# Shaping a nanobody against a charged, partly helical surface

How does a binder grip a surface where acids, bases and hydrophobic side chains lie close together? Burying a polar group strips away its water, so it needs a replacement partner, while hydrophobic groups need a snug fit. A mostly helical site on 4a-hydroxytetrahydrobiopterin dehydratase from Sessilibacter corallicola poses this problem to a nanobody (VHH).

Target sequence: MSQYSQMNERDIDQELSRLIGWIKIESEGIAKLEKVFSYRDYQQAVQSAQRVADLADEHNHHPLLIIEWGKLTVQWWTHSANGLSETDFNLARATDDLLFVPQ

Starting nanobody: QVQLQESGGGLVQPGGSLRLSCAASGSTSSIFSMGWYRQVPGKERELVATIRSDGGARFADSARGRFTISRGNAKNTVYLQMNNLKPEDTAVYYCWSLSLGKPVTDTWGQGTQVTVSS

The structures and binding effects here may be plausible, but all are computed, not measured. Numbering runs sequentially along each chain rather than following an antibody scheme. Every mutation is in the binder, and each variant is built from and compared with the running best, initially the starting nanobody.

## CDR3 and the target's Asn90 and Arg93

Does F59W/D106S help or hurt?

Result: It helps, by prediction, and becomes the running best. In CDR3, Asp106 forms a salt bridge with the target's Arg93, whereas Ser106 hydrogen-bonds to the target's Asn90. Neither phenylalanine nor tryptophan at CDR2 position 59 makes a steady contact here. The salt bridge seems dispensable, although the gain cannot be assigned to either mutation alone.

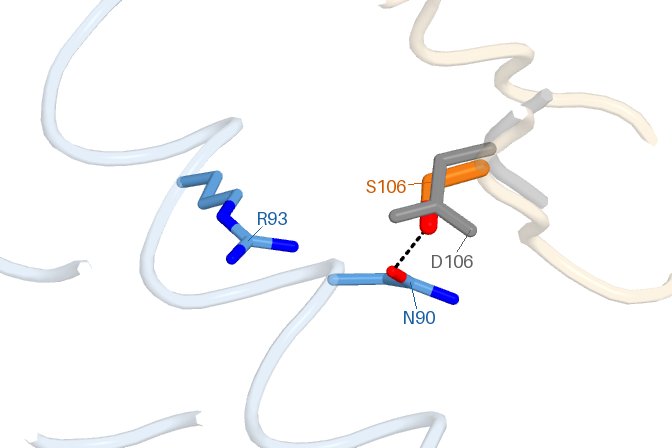
D106S beside the target's Asn90 and Arg93, with the old side chain gray, the new one orange and target residues blue. Dashes in these pictures mark polar contacts in a single prediction; the text follows the consensus of the predictions, so the two can differ.

Will W96Y, in CDR3, let the binder engage the target more strongly?

Result: No, predicted binding is about as strong, and the running best stands. Tyr96 rests against the target's Arg93 just as Trp96 does. Either aromatic ring can apparently supply a flat surface for the arginine.

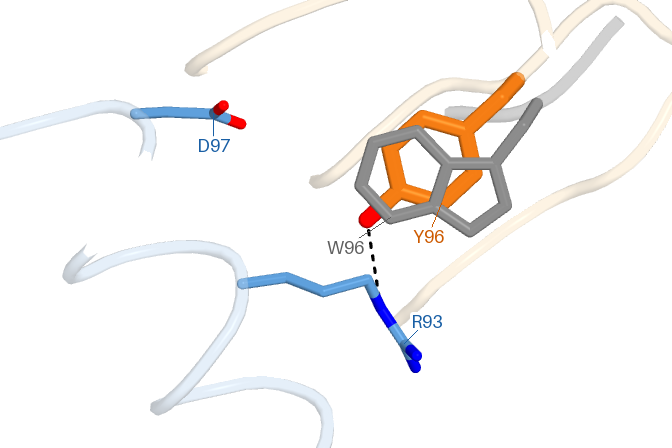
W96Y with the target's Arg93 and Asp97.

Would the G56I/S106Y variant bind weaker than the running best, or stronger?

Result: Weaker, the prediction says, so it is set aside. Ile56 in CDR2 reaches the target's Phe100 and Pro102, where glycine has no steady contact. Tyr106 leans on the target's Arg93 but gives up the hydrogen bond to Asn90. The framework's Arg45 and Leu47 also lose contacts, so the new packing may come at the expense of the overall fit.

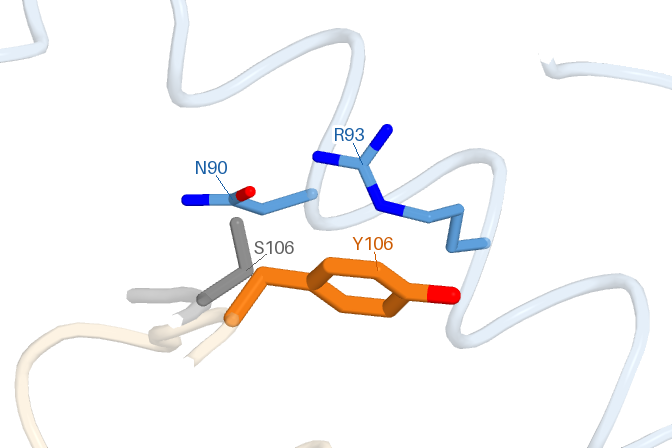
S106Y with the target's Asn90 and Arg93.

## CDR1, CDR2 and the surface around the target's Asp97

Does S33T/G56Q push the binder's affinity up or down?

Result: Far down, as modelled, and neither mutation is kept. In the running best, Ser33 of CDR1 hydrogen-bonds to the target's Asp97 and sits against it. Threonine retains the hydroxyl, but its methyl group might crowd that spot, or losing the flexible Gly56 might matter. The variant has no reliable pose to settle the question.

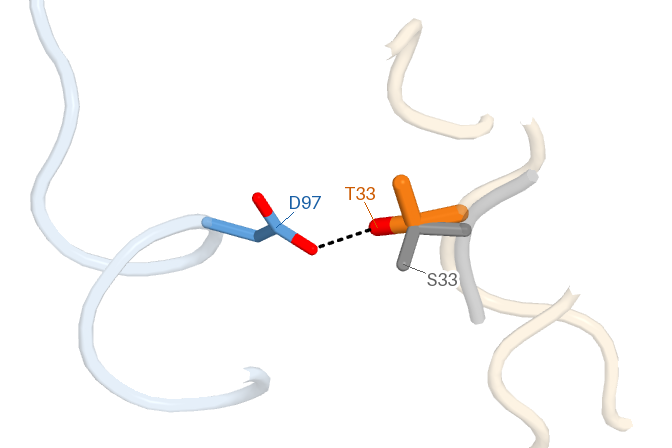
S33T with the target's Asp97.

How is binding affected by F32I/S106E?

Result: Negatively, in the prediction, and the running best stays. Phe32 in CDR1 covers the target's Asp97 and Leu98, while Ile32 reaches only Asp97. Glu106 trades the Asn90 hydrogen bond for salt bridges to the target's Arg18 and Arg93, and the binder's Thr50 loses its bond to Asp97. Exposed ion pairs compete with water, which may explain why they fail to compensate.

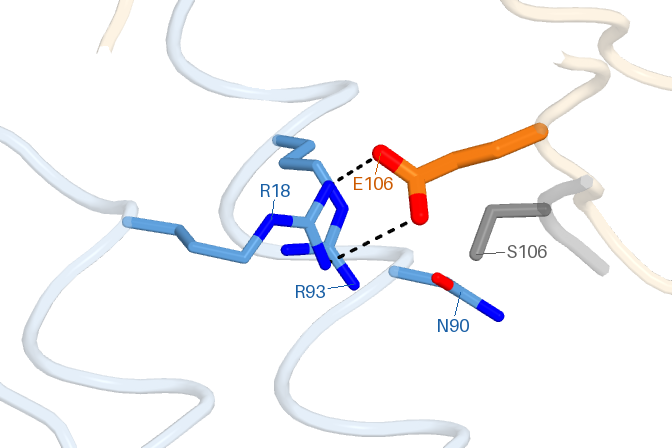
S106E with the target's Arg18, Asn90 and Arg93.

Does F32Y/R58L help or hurt?

Result: It is predicted to hurt and is dropped. Tyr32 preserves the ring's contacts with the target's Asp97 and Leu98. Leu58 in CDR2 still meets the target's Phe100 but cannot make arginine's salt bridge to Asp97. That lost charge is a plausible cause, though the tyrosine may also contribute.

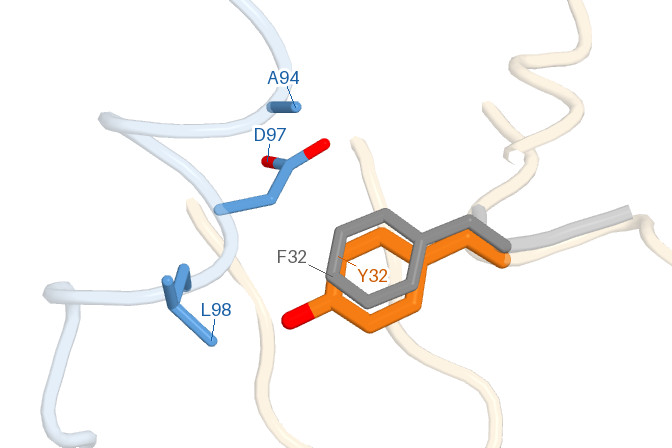
F32Y with the target's Ala94, Asp97 and Leu98.

Will S33D/S106T let the binder engage the target more strongly?

Result: No, far less strongly by prediction, so it goes no further. No dependable complex emerges. In the earlier pose, Asp33 would place a negative charge beside the target's Asp97, where serine offers a hydrogen bond. Repulsion is a reasonable suspect, but branching at position 106 could also disturb the bond to the target's Asn90.

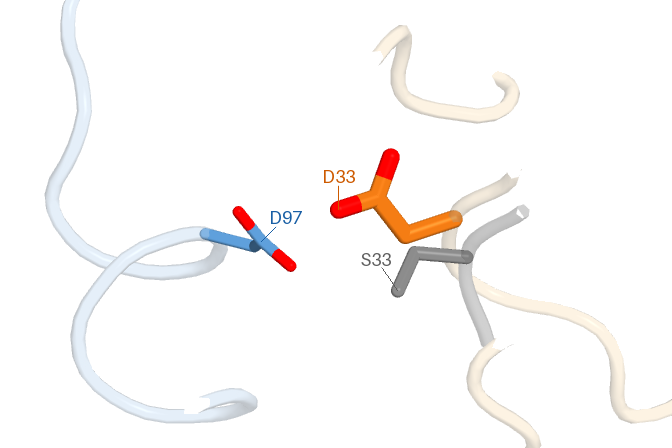
S33D with the target's Asp97.

Would the S33L/R52F variant bind weaker than the running best, or stronger?

Result: Much weaker, according to the model, and it is discarded. Ser33 and CDR2's Arg52 both hydrogen-bond to the target's Asp97, the arginine through that residue's backbone. Leucine and phenylalanine side chains can make neither bond. The variant cannot be placed with confidence, perhaps because it leaves these polar groups unsatisfied.

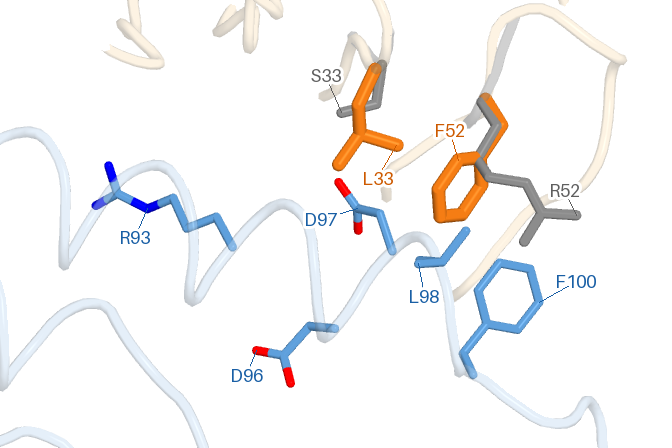
S33L/R52F laid onto the earlier design's pose, with the target's Arg93, Asp96, Asp97, Leu98 and Phe100.

## The CDR loops along the target's last helix

Does L98Y/S106P move affinity up or down?

Result: Sharply down, as computed, leaving the running best in place. The binder's Leu98, in CDR3, nestles against the target's Asn90, Arg93 and Ala94. Tyrosine may be too bulky there, while Pro106 removes a hydroxyl and constrains the backbone. With no trustworthy pose, either could be responsible.

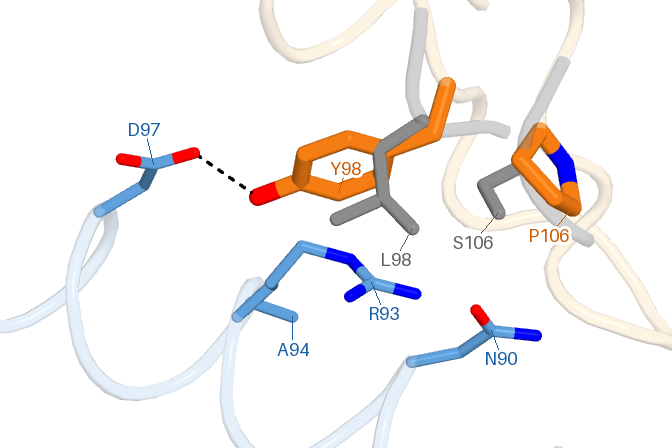
L98Y/S106P with the target's Asn90, Arg93, Ala94 and Asp97.

How is binding affected by R58N/T105H?

Result: Very negatively, the model suggests, and both mutations are dropped. Arg58 pairs with the target's Asp97 and lies against Phe100, whereas Thr105 in CDR3 only grazes the target's Gln3 and Asn90. Short, neutral asparagine offers neither arginine's reach nor its charge. That fits the earlier loss with leucine, but the pose is uncertain and His105 may share the blame.

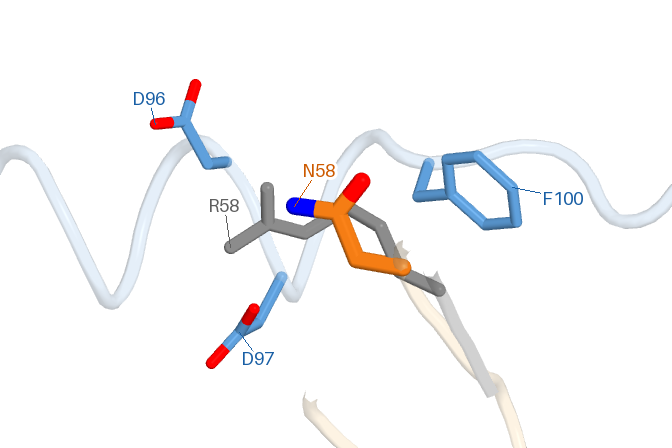
R58N with the target's Asp96, Asp97 and Phe100.

Does S33P/T105Q help or hurt?

Result: It hurts predicted binding greatly and is not kept. Again no convincing pose is found. Proline lacks the hydroxyl that Ser33 offers the target's Asp97, and it restricts the loop's shape. Every replacement of Ser33 accompanies a large loss, though always alongside a second mutation, here at the lightly engaged position 105.

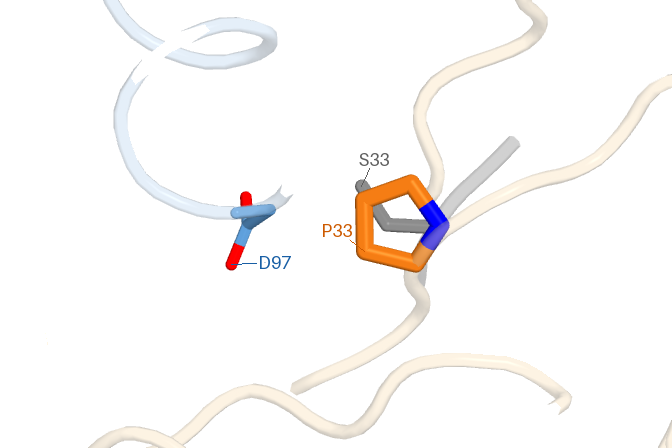
S33P with the target's Asp97.

Will F32P let the binder engage the target more strongly?

Result: No, less strongly in the model, so Phe32 stays. Proline only brushes the target's Asp97 and misses its Leu98. The binder's Thr50 and Arg58 lose their polar links to Asp97, although Ala57 and Trp59 gain hydrogen bonds to the target's Gln103. This lone mutation suggests that Phe32 helps seat the neighboring CDR2 as well as making its own contacts.

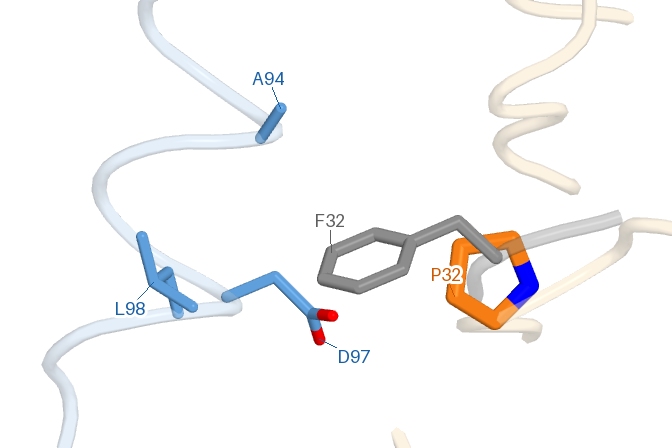
F32P with the target's Ala94, Asp97 and Leu98.

Would the T50N/L98Q variant bind weaker than the running best, or stronger?

Result: Weaker, by prediction, and it is set aside. Asn50 in CDR2 keeps threonine's hydrogen bond to the target's Asp97. Gln98 retains only the target's Ala94 among leucine's partners, losing Asn90 and Arg93. Poorer packing is the more visible explanation, and new contacts with the target's Gln103 again seem insufficient.

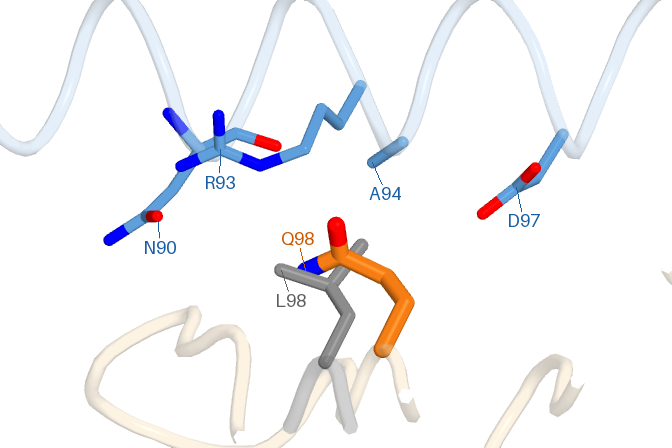
L98Q with the target's Asn90, Arg93, Ala94 and Asp97.

## CDR3 between the target's Gln3, His59 and Asn90

Does W96Y/V104I push affinity up or down?

Result: Up, as modelled, and this becomes the running best. Ile104 keeps valine's packing against the target's His59 and Asn90 and its backbone hydrogen bond to Asn90, while also reaching Leu91. Tyr96 now adds a hydrogen bond to the target's Arg93. Since W96Y alone changes little, V104I probably drives the gain, by itself or in concert with the tyrosine.

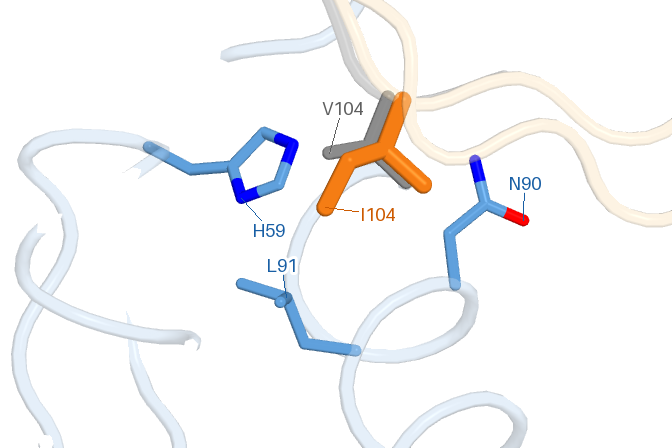
V104I with the target's His59, Asn90 and Leu91.

How is binding affected by I104S?

Result: Very positively, in the prediction, making this the running best. Ser104 gives up the target's His59 and Leu91 and the backbone bond to Asn90. Instead, its side chain hydrogen-bonds to the target's Gln3 and Asn90, and its backbone also binds Gln3. The binder's Phe32 shifts onto the target's Leu55 and Ala94. Isoleucine may fill this spot better than valine, but pairing with the nearby amides appears to be worth more than either's packing.

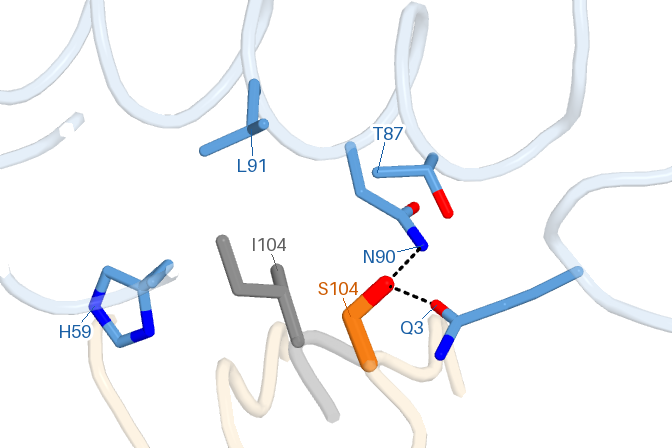
I104S with the target's Gln3, His59, Thr87, Asn90 and Leu91.

Does A57M/P103K help or hurt?

Result: Neither, by prediction, so the running best is unchanged. Met57 in CDR2 only skims the target's Phe100, as alanine does, and Lys103 in CDR3 lies against the target's Gln3, as proline does. The longer side chains find no new partners, and small contact gains elsewhere make no evident difference.

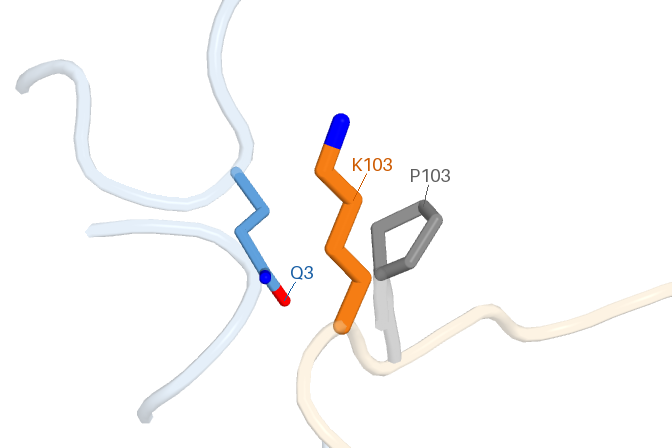
P103K with the target's Gln3.

## What this target wants from a binder

The best design overall carries F59W, W96Y, V104S and D106S. It has a confidently modelled interface and is predicted to bind far better than the start.

Final nanobody: QVQLQESGGGLVQPGGSLRLSCAASGSTSSIFSMGWYRQVPGKERELVATIRSDGGARWADSARGRFTISRGNAKNTVYLQMNNLKPEDTAVYYCYSLSLGKPSTSTWGQGTQVTVSS

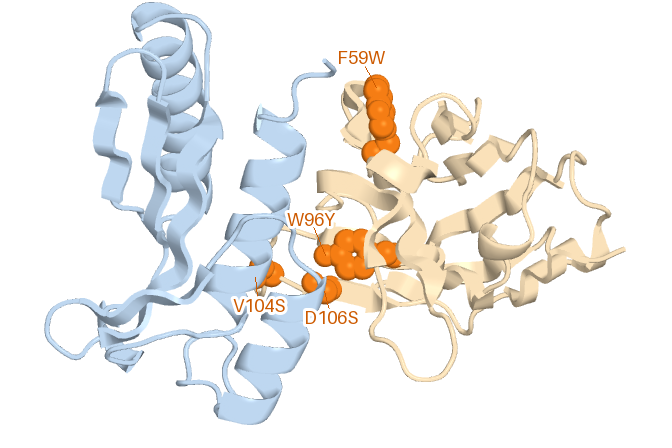
The final complex, with the target pale blue, the binder pale orange and side chains that differ from the start as orange spheres.

The predictions favor surrounding the target's Asp97 with hydrogen-bond donors and positive charge: the binder's Ser33, Thr50, Arg52 and Arg58, the last also pairing with the target's Asp96. In CDR3 they favor small hydroxyl side chains, with Ser104 linking the target's Gln3 and Asn90, and Ser106 also bonding to Asn90. Serine at 104 is the clearest gain from a single mutation.

Packing comes from the binder's Phe32 on Leu55 and Ala94, its Leu98 on Asn90, Arg93 and Ala94, and an aromatic ring at 96 against Arg93. In the final model, the binder's Trp59 also meets the target's Phe100 and Pro102.

The predictions argue against proline at 32 and, less directly because those mutations come in pairs, against replacing the binder's Ser33, Arg52, Arg58 or Leu98, or putting bulk or negative charge at 106. Extra salt bridges and contacts do not by themselves improve predicted binding, particularly when the hydrogen bonds to the target's Asn90 and Asp97 are lost in exchange.